# Shaping a helical minibinder against a Boseongicola thioesterase

The target, a thioesterase superfamily protein from Boseongicola: MYPYFRALYFMAKARKMPKIGLYDWHVATHRAWPWDTDLFGELNHGRILTLFELDRWAATTRMGIVSHVIKQRLMFPVAGVSVRYRKRIPTWQTYRVQTRFVGFDDRFTYAEQSMWQGSTCMNHLLLRAAIKDKNGTIKPSDFLERNGYAAEQPPMPDWAQNWIDAEATRPWPPEGGPKIDN

The starting minibinder, 73 residues long: MSEEIKKFAKEVDREYEEAMKEVKKMRKVAEKLPPKQRKIMEEMLDDMEEGLKDFYAFMKEIIAEMEEEEEKQ

Modelled complex:
Amino acid sequence: MYPYFRALYFMAKARKMPKIGLYDWHVATHRAWPWDTDLFGELNHGRILTLFELDRWAATTRMGIVSHVIKQRLMFPVAGVSVRYRKRIPTWQTYRVQTRFVGFDDRFTYAEQSMWQGSTCMNHLLLRAAIKDKNGTIKPSDFLERNGYAAEQPPMPDWAQNWIDAEATRPWPPEGGPKIDN
Amino acid sequence: MSEEIKKFAKEVDREYEEAMKEVKKMRKVAEKLPPKQRKIMEEMLDDMEEGLKDFYAFMKEIIAEMEEEEEKQ
């Protein structure tokens, strides 16, 4: 179960860590607890997305953004995700999560995350999220300006840009499916 | 303080109390574990409880800042 108290705990731990910039890596070590694992005794692939979300809030905390989120009633709804699952993490084992915000376009902010044991990468995520306040969607550039952040961003990695370009060609709603009307 | 800030403050208190109840539930789960796993889980729960208390204090600071900003307008 994804309880709010786990998000609060991750953020509390992050507050004790050094501050980071908007595009710096946040790295944290966790344990695969029994309540995060499936019938096979390994981290569940859906729970992995939840665990990544907790570390995005930790990263946001280290960036000094949390007071803006609360005072401006900001939300960051996930608009898309691409995940590679290569290796599973057994119950009770520790693992390291790496998180950074990659950049933004005129609609979304982008995050990159992965889980590791030693030098072995277990999975890798690219995610995009909108930014919303009480009045609706706000552009990432407007969020940065409103809160006194620089407009510049690091170069988008080619592999991330290629995903973005491919997503732009994907129809919404899906085409060629079964008729809905019965 | 405004009714909006009062409502937020009550939500913060409620979320903290619910979080502490969840920690108590997890301690009962830990009691059923073998000794090594019980110790690992209890150490995490001690750290979690401390962290939740610290974050609650941080949220109270934010609420105080919101009240100050509103009074100056």

The site ran from a tryptophan-rich patch on the target (W33, W35, W92), across a helix bearing F5, L8, Y9 and A12, to a second helix with I70 and K71. Basic residues, including R15, K16, R31 and R73, lined its edges. The binder had two helices joined by a loop, and the second supplied most of the contacts.

All structures and binding effects described here were computed, not measured. Each step made substitutions in the binder and was compared with the reference, the best design up to that point.

1. The first step was E4A/A19V/I40L. Binder E4 had formed a salt bridge with target R73, A19 had touched target F5, and I40 had rested on target R31 and W33. Predicted affinity stayed about the same, so the starting design remained the reference. The salt bridge disappeared, while V19 and binder E15 reached target Y4 and L40 added W92. These changes may have offset one another, or each may have mattered little.

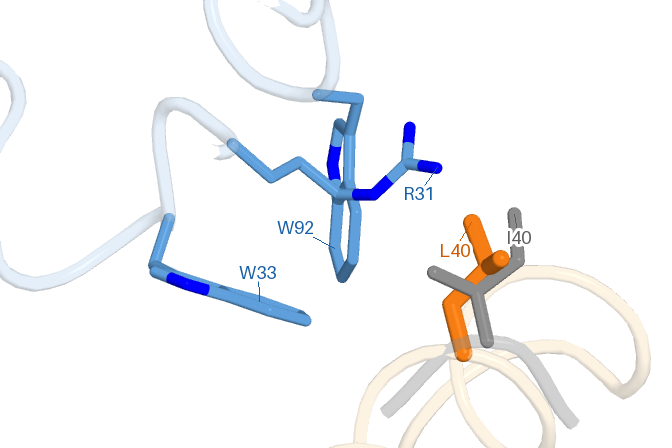
I40L beside target R31, W33 and W92, with the old side chain gray, the new one orange and target residues blue. Each close-up shows one of several predicted models, with close polar atoms joined by dashes; only those that persist from model to model count as bonds in the text.

2. In E15V/L33I, binder E15 had lacked a steady partner, and binder L33, in the loop, had leaned on target W92. The variant was predicted to bind about as well and was set aside. V15 met target Y4, but I33 only grazed W92, perhaps trading one small hydrophobic contact for another.

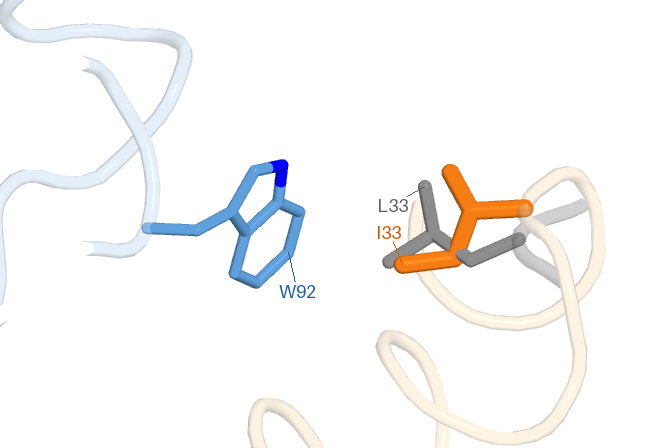
L33I and target W92.

3. M26L changed a methionine that lay against target F5 and W35. The model saw no real difference, and the reference stood. Leucine kept both partners, suggesting that either hydrophobic side chain could serve here.

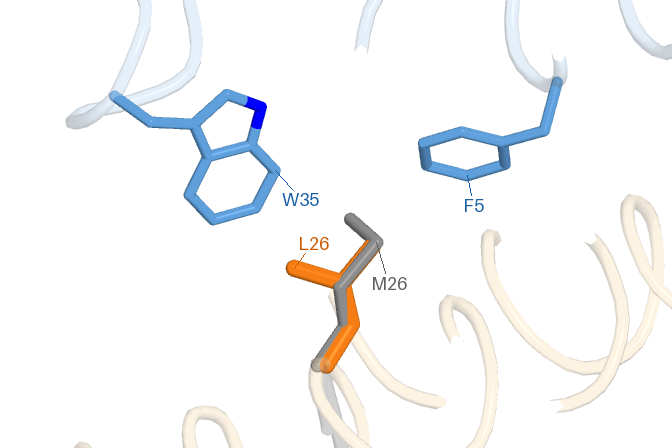
M26L with target F5 and W35.

4. M44H replaced a second-helix residue that had touched target W33 and W35. Predicted affinity rose, and this became the reference. H44 lay against Y9 and W33, while binder M41 gained target P34 and W92 and binder L52 gained Y9. A compact, flat ring plausibly suited these aromatic surroundings and let its neighbors settle closer.

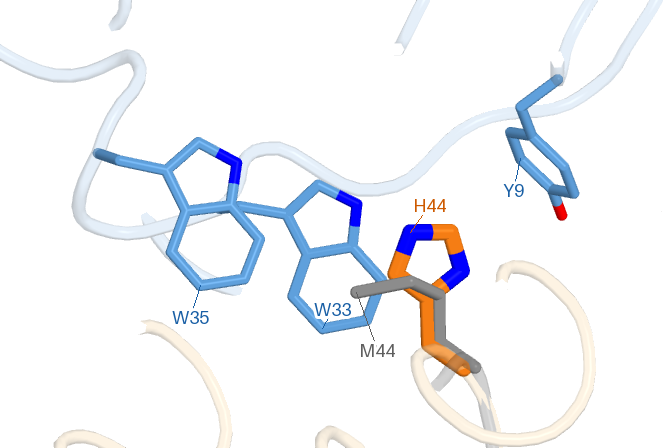
M44H among target Y9, W33 and W35.

5. Next came A19L/E50I/F55T. Binder A19 had touched target F5, E50 had only brushed target K16, and F55 had spread across target L8, M11, A12 and R15. The design was far less likely to bind, by the model, and was dropped. No reliable bound arrangement emerged, so there were no new contacts to interpret. Swapping a broadly packed ring for a small polar threonine was the obvious suspect, though the other substitutions could have contributed.

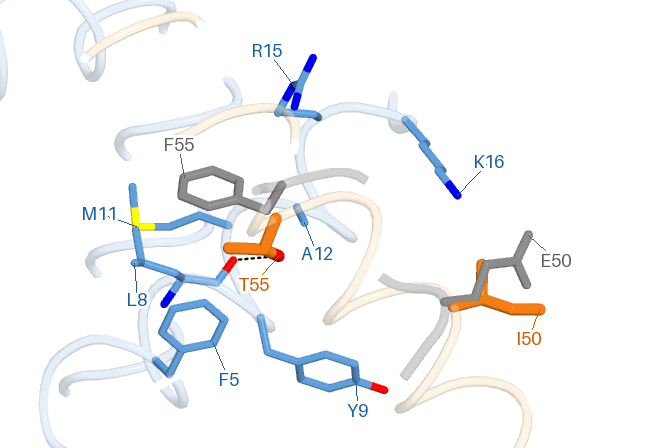
F55T and E50I with target F5, L8, Y9, M11, A12, R15 and K16.

6. H44L/E50R/F58G altered binder H44, which sat against target Y9 and W33, E50, at the fringe of target K16, and F58, which lay along target R15. Predicted affinity fell sharply, and the reference was kept. L44 touched Y9, W33 and W35, but binder M41 lost W33, P34 and W92. R50 found no lasting partner, and G58 nearly lost R15. Glycine also tends to destabilize helices, so the damage may have had several sources.

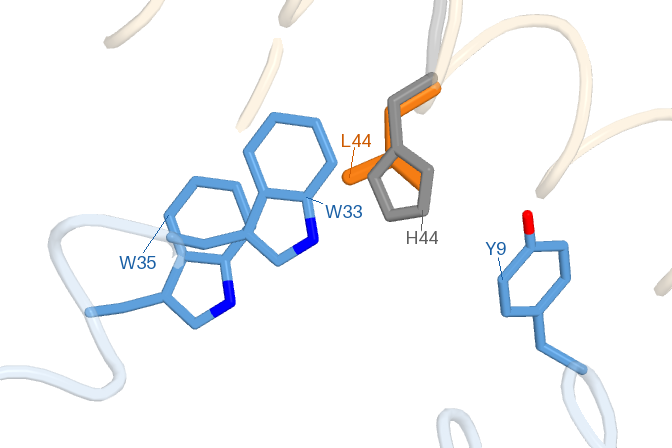
H44L with target Y9, W33 and W35.

7. E4P/E22Q/Y56F involved binder E4, paired with target R73, E22, lying against target F5, and Y56, which had no consistent contact. The result was predicted to bind better and took over as the reference. F56 now packed against target L8 and Q22 kept F5, although P4 hardly reached R73 and binder M59 lost target I70. Removing a hydroxyl and a charge near hydrophobic residues may have helped, but no substitution was tested alone.

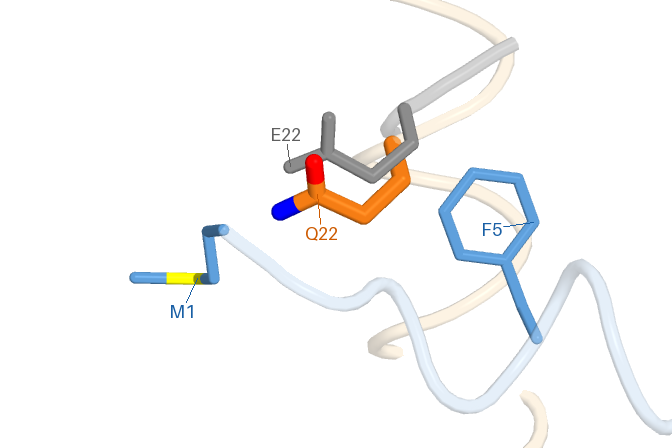
E22Q with target M1 and F5.

8. I40L returned by itself, at the binder position touching target R31 and W33. Predicted affinity was essentially unchanged, and isoleucine stayed. L40 traded W33 for W92, binder M41 lost W92, and binder H44 gained a hydrogen bond to W33. The patch seemed to redistribute its contacts without net benefit.

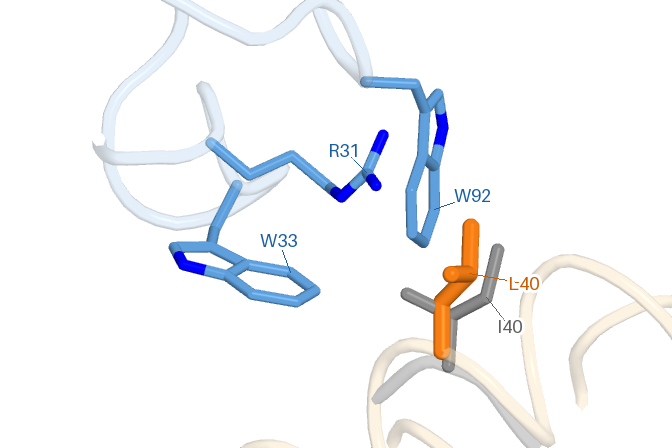
I40L with target R31, W33 and W92.

9. F8L/I62E changed two binder residues that had rested on target I70, with I62 also touching S67 and K71. This pair was predicted to bind worse and was not kept. L8 of the binder scarcely reached I70. E62 still touched it, adding a hydrogen bond to S67 and a salt bridge to K71. Those polar links probably could not repay the weaker hydrophobic cover over I70.

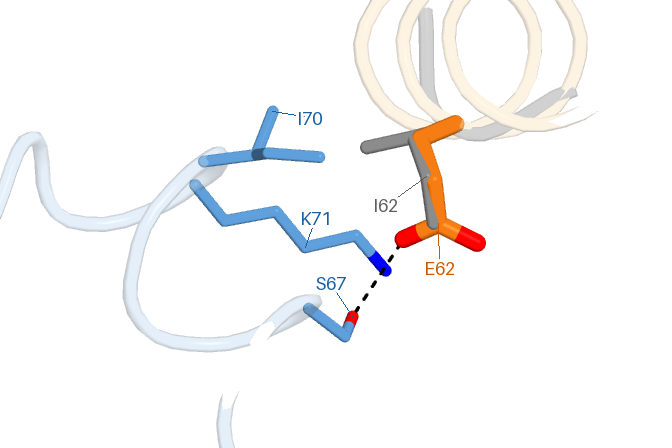
I62E with target S67, I70 and K71.

10. H44A tested the binder histidine that lay against target Y9 and W33. By the model, binding became much less likely, so H44 stayed. Alanine retained only W33, and binder M41 lost target W92. This single substitution showed that the side chain mattered to the prediction, presumably by filling space among the aromatic rings.

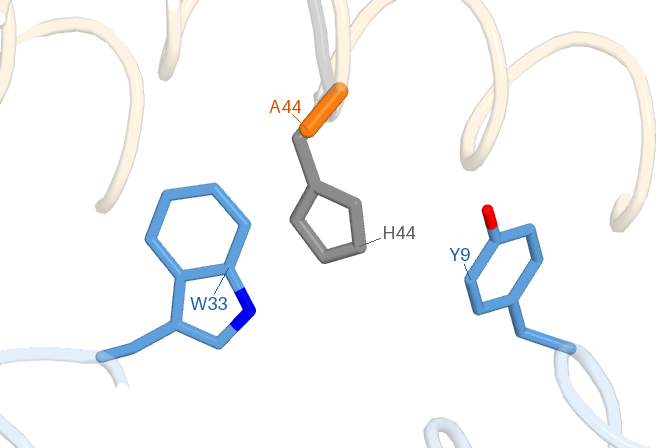
H44A with target Y9 and W33.

11. In L33Y/D54E, binder L33 had touched target W92 and D54 had formed a salt bridge with target K16. Predicted affinity went up, making this the new reference. Y33 covered both P34 and W92, and E54 preserved the salt bridge. Binder H44 and L45 also gained target W35, and binder E11 paired with target R73. The broader ring may have fitted the patch better, though the longer acidic side chain could share the credit.

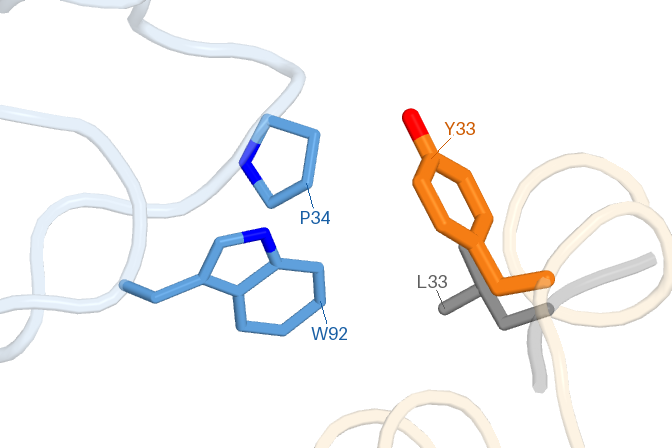
L33Y with target P34 and W92.

12. H44K/L45W/F55V followed. Binder H44 had contacted target Y9, W33 and W35, L45 had touched W35, and F55 had spanned target L8, M11, A12, R15 and V66. The variant was predicted to bind far worse and was discarded. K44 hydrogen-bonded to Y9 and kept W33 but lost W35, which W45 still touched. V55 held only L8, and several contacts elsewhere vanished. Giving up two well-packed rings likely cost more than a hydrogen bond could return.

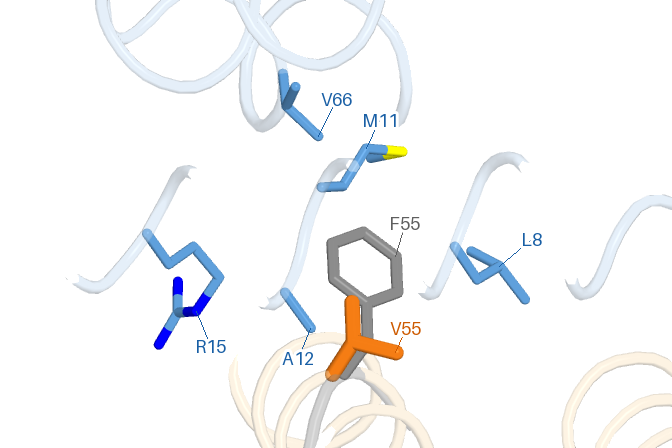
F55V with target L8, M11, A12, R15 and V66.

13. E54V/F55Y/F56R rewrote three neighbors: binder E54, paired with target K16, F55, on the surface around target A12, and F56, against target L8. Predicted affinity fell, and the reference held. V54 touched A12 but could form no salt bridge, Y55 kept only L8, and R56 had no steady partner. Losing an acid and adding arginine probably suited this basic, partly hydrophobic surface poorly.

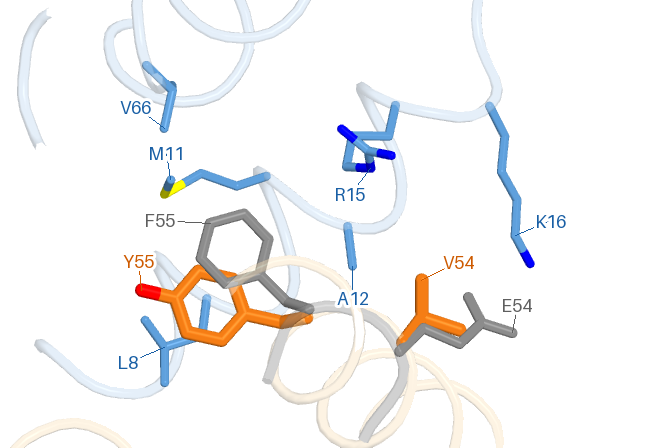
F55Y and E54V with target L8, M11, A12, R15, K16 and V66.

14. In I40K/D47L/F55Y, binder I40 had rested on target W33, D47 had hydrogen-bonded to target Y9, and F55 had covered its broad patch. The design was less likely to bind, by the model, and was left behind. K40 kept W33 but brought positive charge near target R31, and L47 lost the hydrogen bond. Y55 retained all its former partners except V66, so tyrosine could occupy much of this site. Repulsion and the missing bond were plausible causes, without clearing the tyrosine.

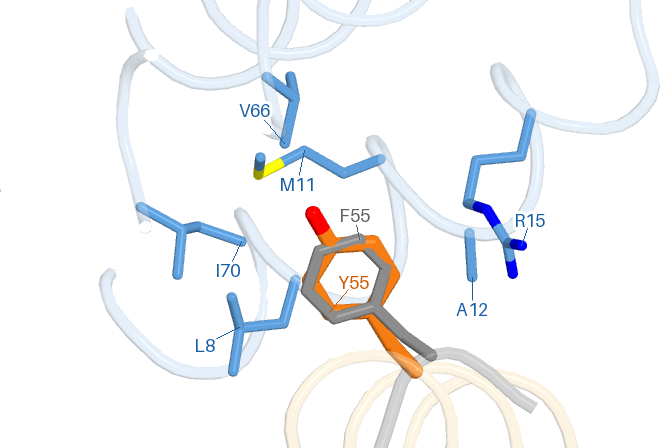
F55Y with target L8, M11, A12, R15, V66 and I70.

15. L45K/L52W replaced binder L45, against target W35, and L52, nestled among target F5, L8 and Y9. The model predicted weaker binding, and both leucines stayed. K45 made no stable contact. W52 kept all three partners and hydrogen-bonded to the backbone of F5, but binder M26 lost F5, M41 lost P34 and E11 lost R73. Despite new contacts from binder E18 and E50, the bulky ring may have shifted the binder while lysine gave up useful packing.

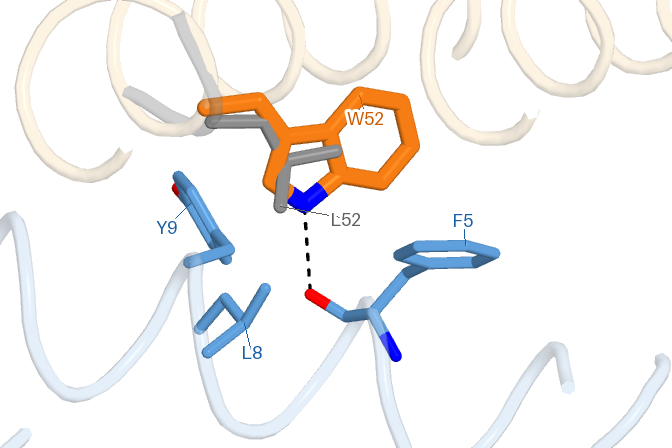
L52W with target F5, L8 and Y9.

16. F55P/F58Y/I62L changed binder F55, spread around target A12, F58, along target R15, and I62, against target S67, I70 and K71. Predicted affinity dropped steeply, leaving the reference in place. P55 touched only L8 and A12, and neither Y58 nor L62 held a steady contact. Binder E54 gained R15, but F8 lost I70, and E11 and E65 lost their salt bridges. A mid-helix proline may have distorted this whole end of the interface.

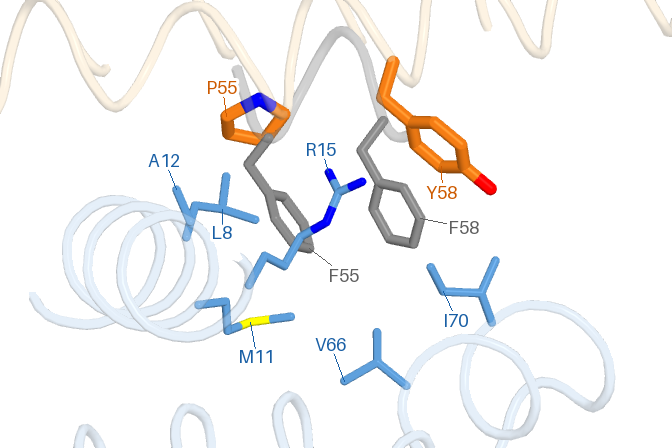
F55P and F58Y with target L8, M11, A12, R15, V66 and I70.

The best design was the one from step 11, carrying E4P/E22Q/L33Y/M44H/D54E/Y56F. It was predicted to bind far better than the start, with a confidently modelled interface.

Its sequence: MSEPIKKFAKEVDREYEEAMKQVKKMRKVAEKYPPKQRKIMEEHLDDMEEGLKEFFAFMKEIIAEMEEEEEKQ

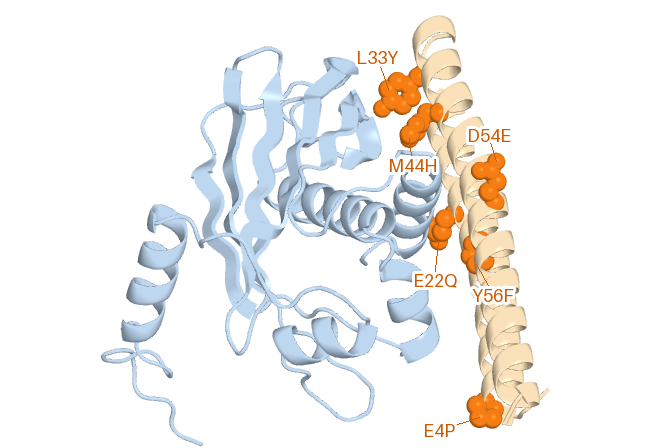
The whole final complex, with the target pale blue, the binder pale orange and side chains that differ from the start as orange spheres.

For this target, the predictions favor a continuous hydrophobic face with well-placed rings. The clearest case is histidine at binder position 44, among target Y9, W33 and W35, which alone improved on methionine and did far better than alanine. Binder M41 and Y33 cover the adjoining P34 and W92, while M48, L52, F55 and F56 cover the helix bearing target F5, L8 and Y9. Every design that replaced F55 was predicted to bind worse, although each also carried other substitutions. Binder F58 lies along target R15, and F8 and I62 cover target I70. Positions 26 and 40 tolerate leucine.

Around that face, the predictions favor keeping acidic binder residues: D47 for target Y9, E54 for K16, E11 for R73, and E65 and E69 for K71. They argue against shrinking the central rings, placing positive charge near the target's basic edges, putting glycine or proline in the middle of the second helix, and trading hydrophobic packing for an extra polar bond.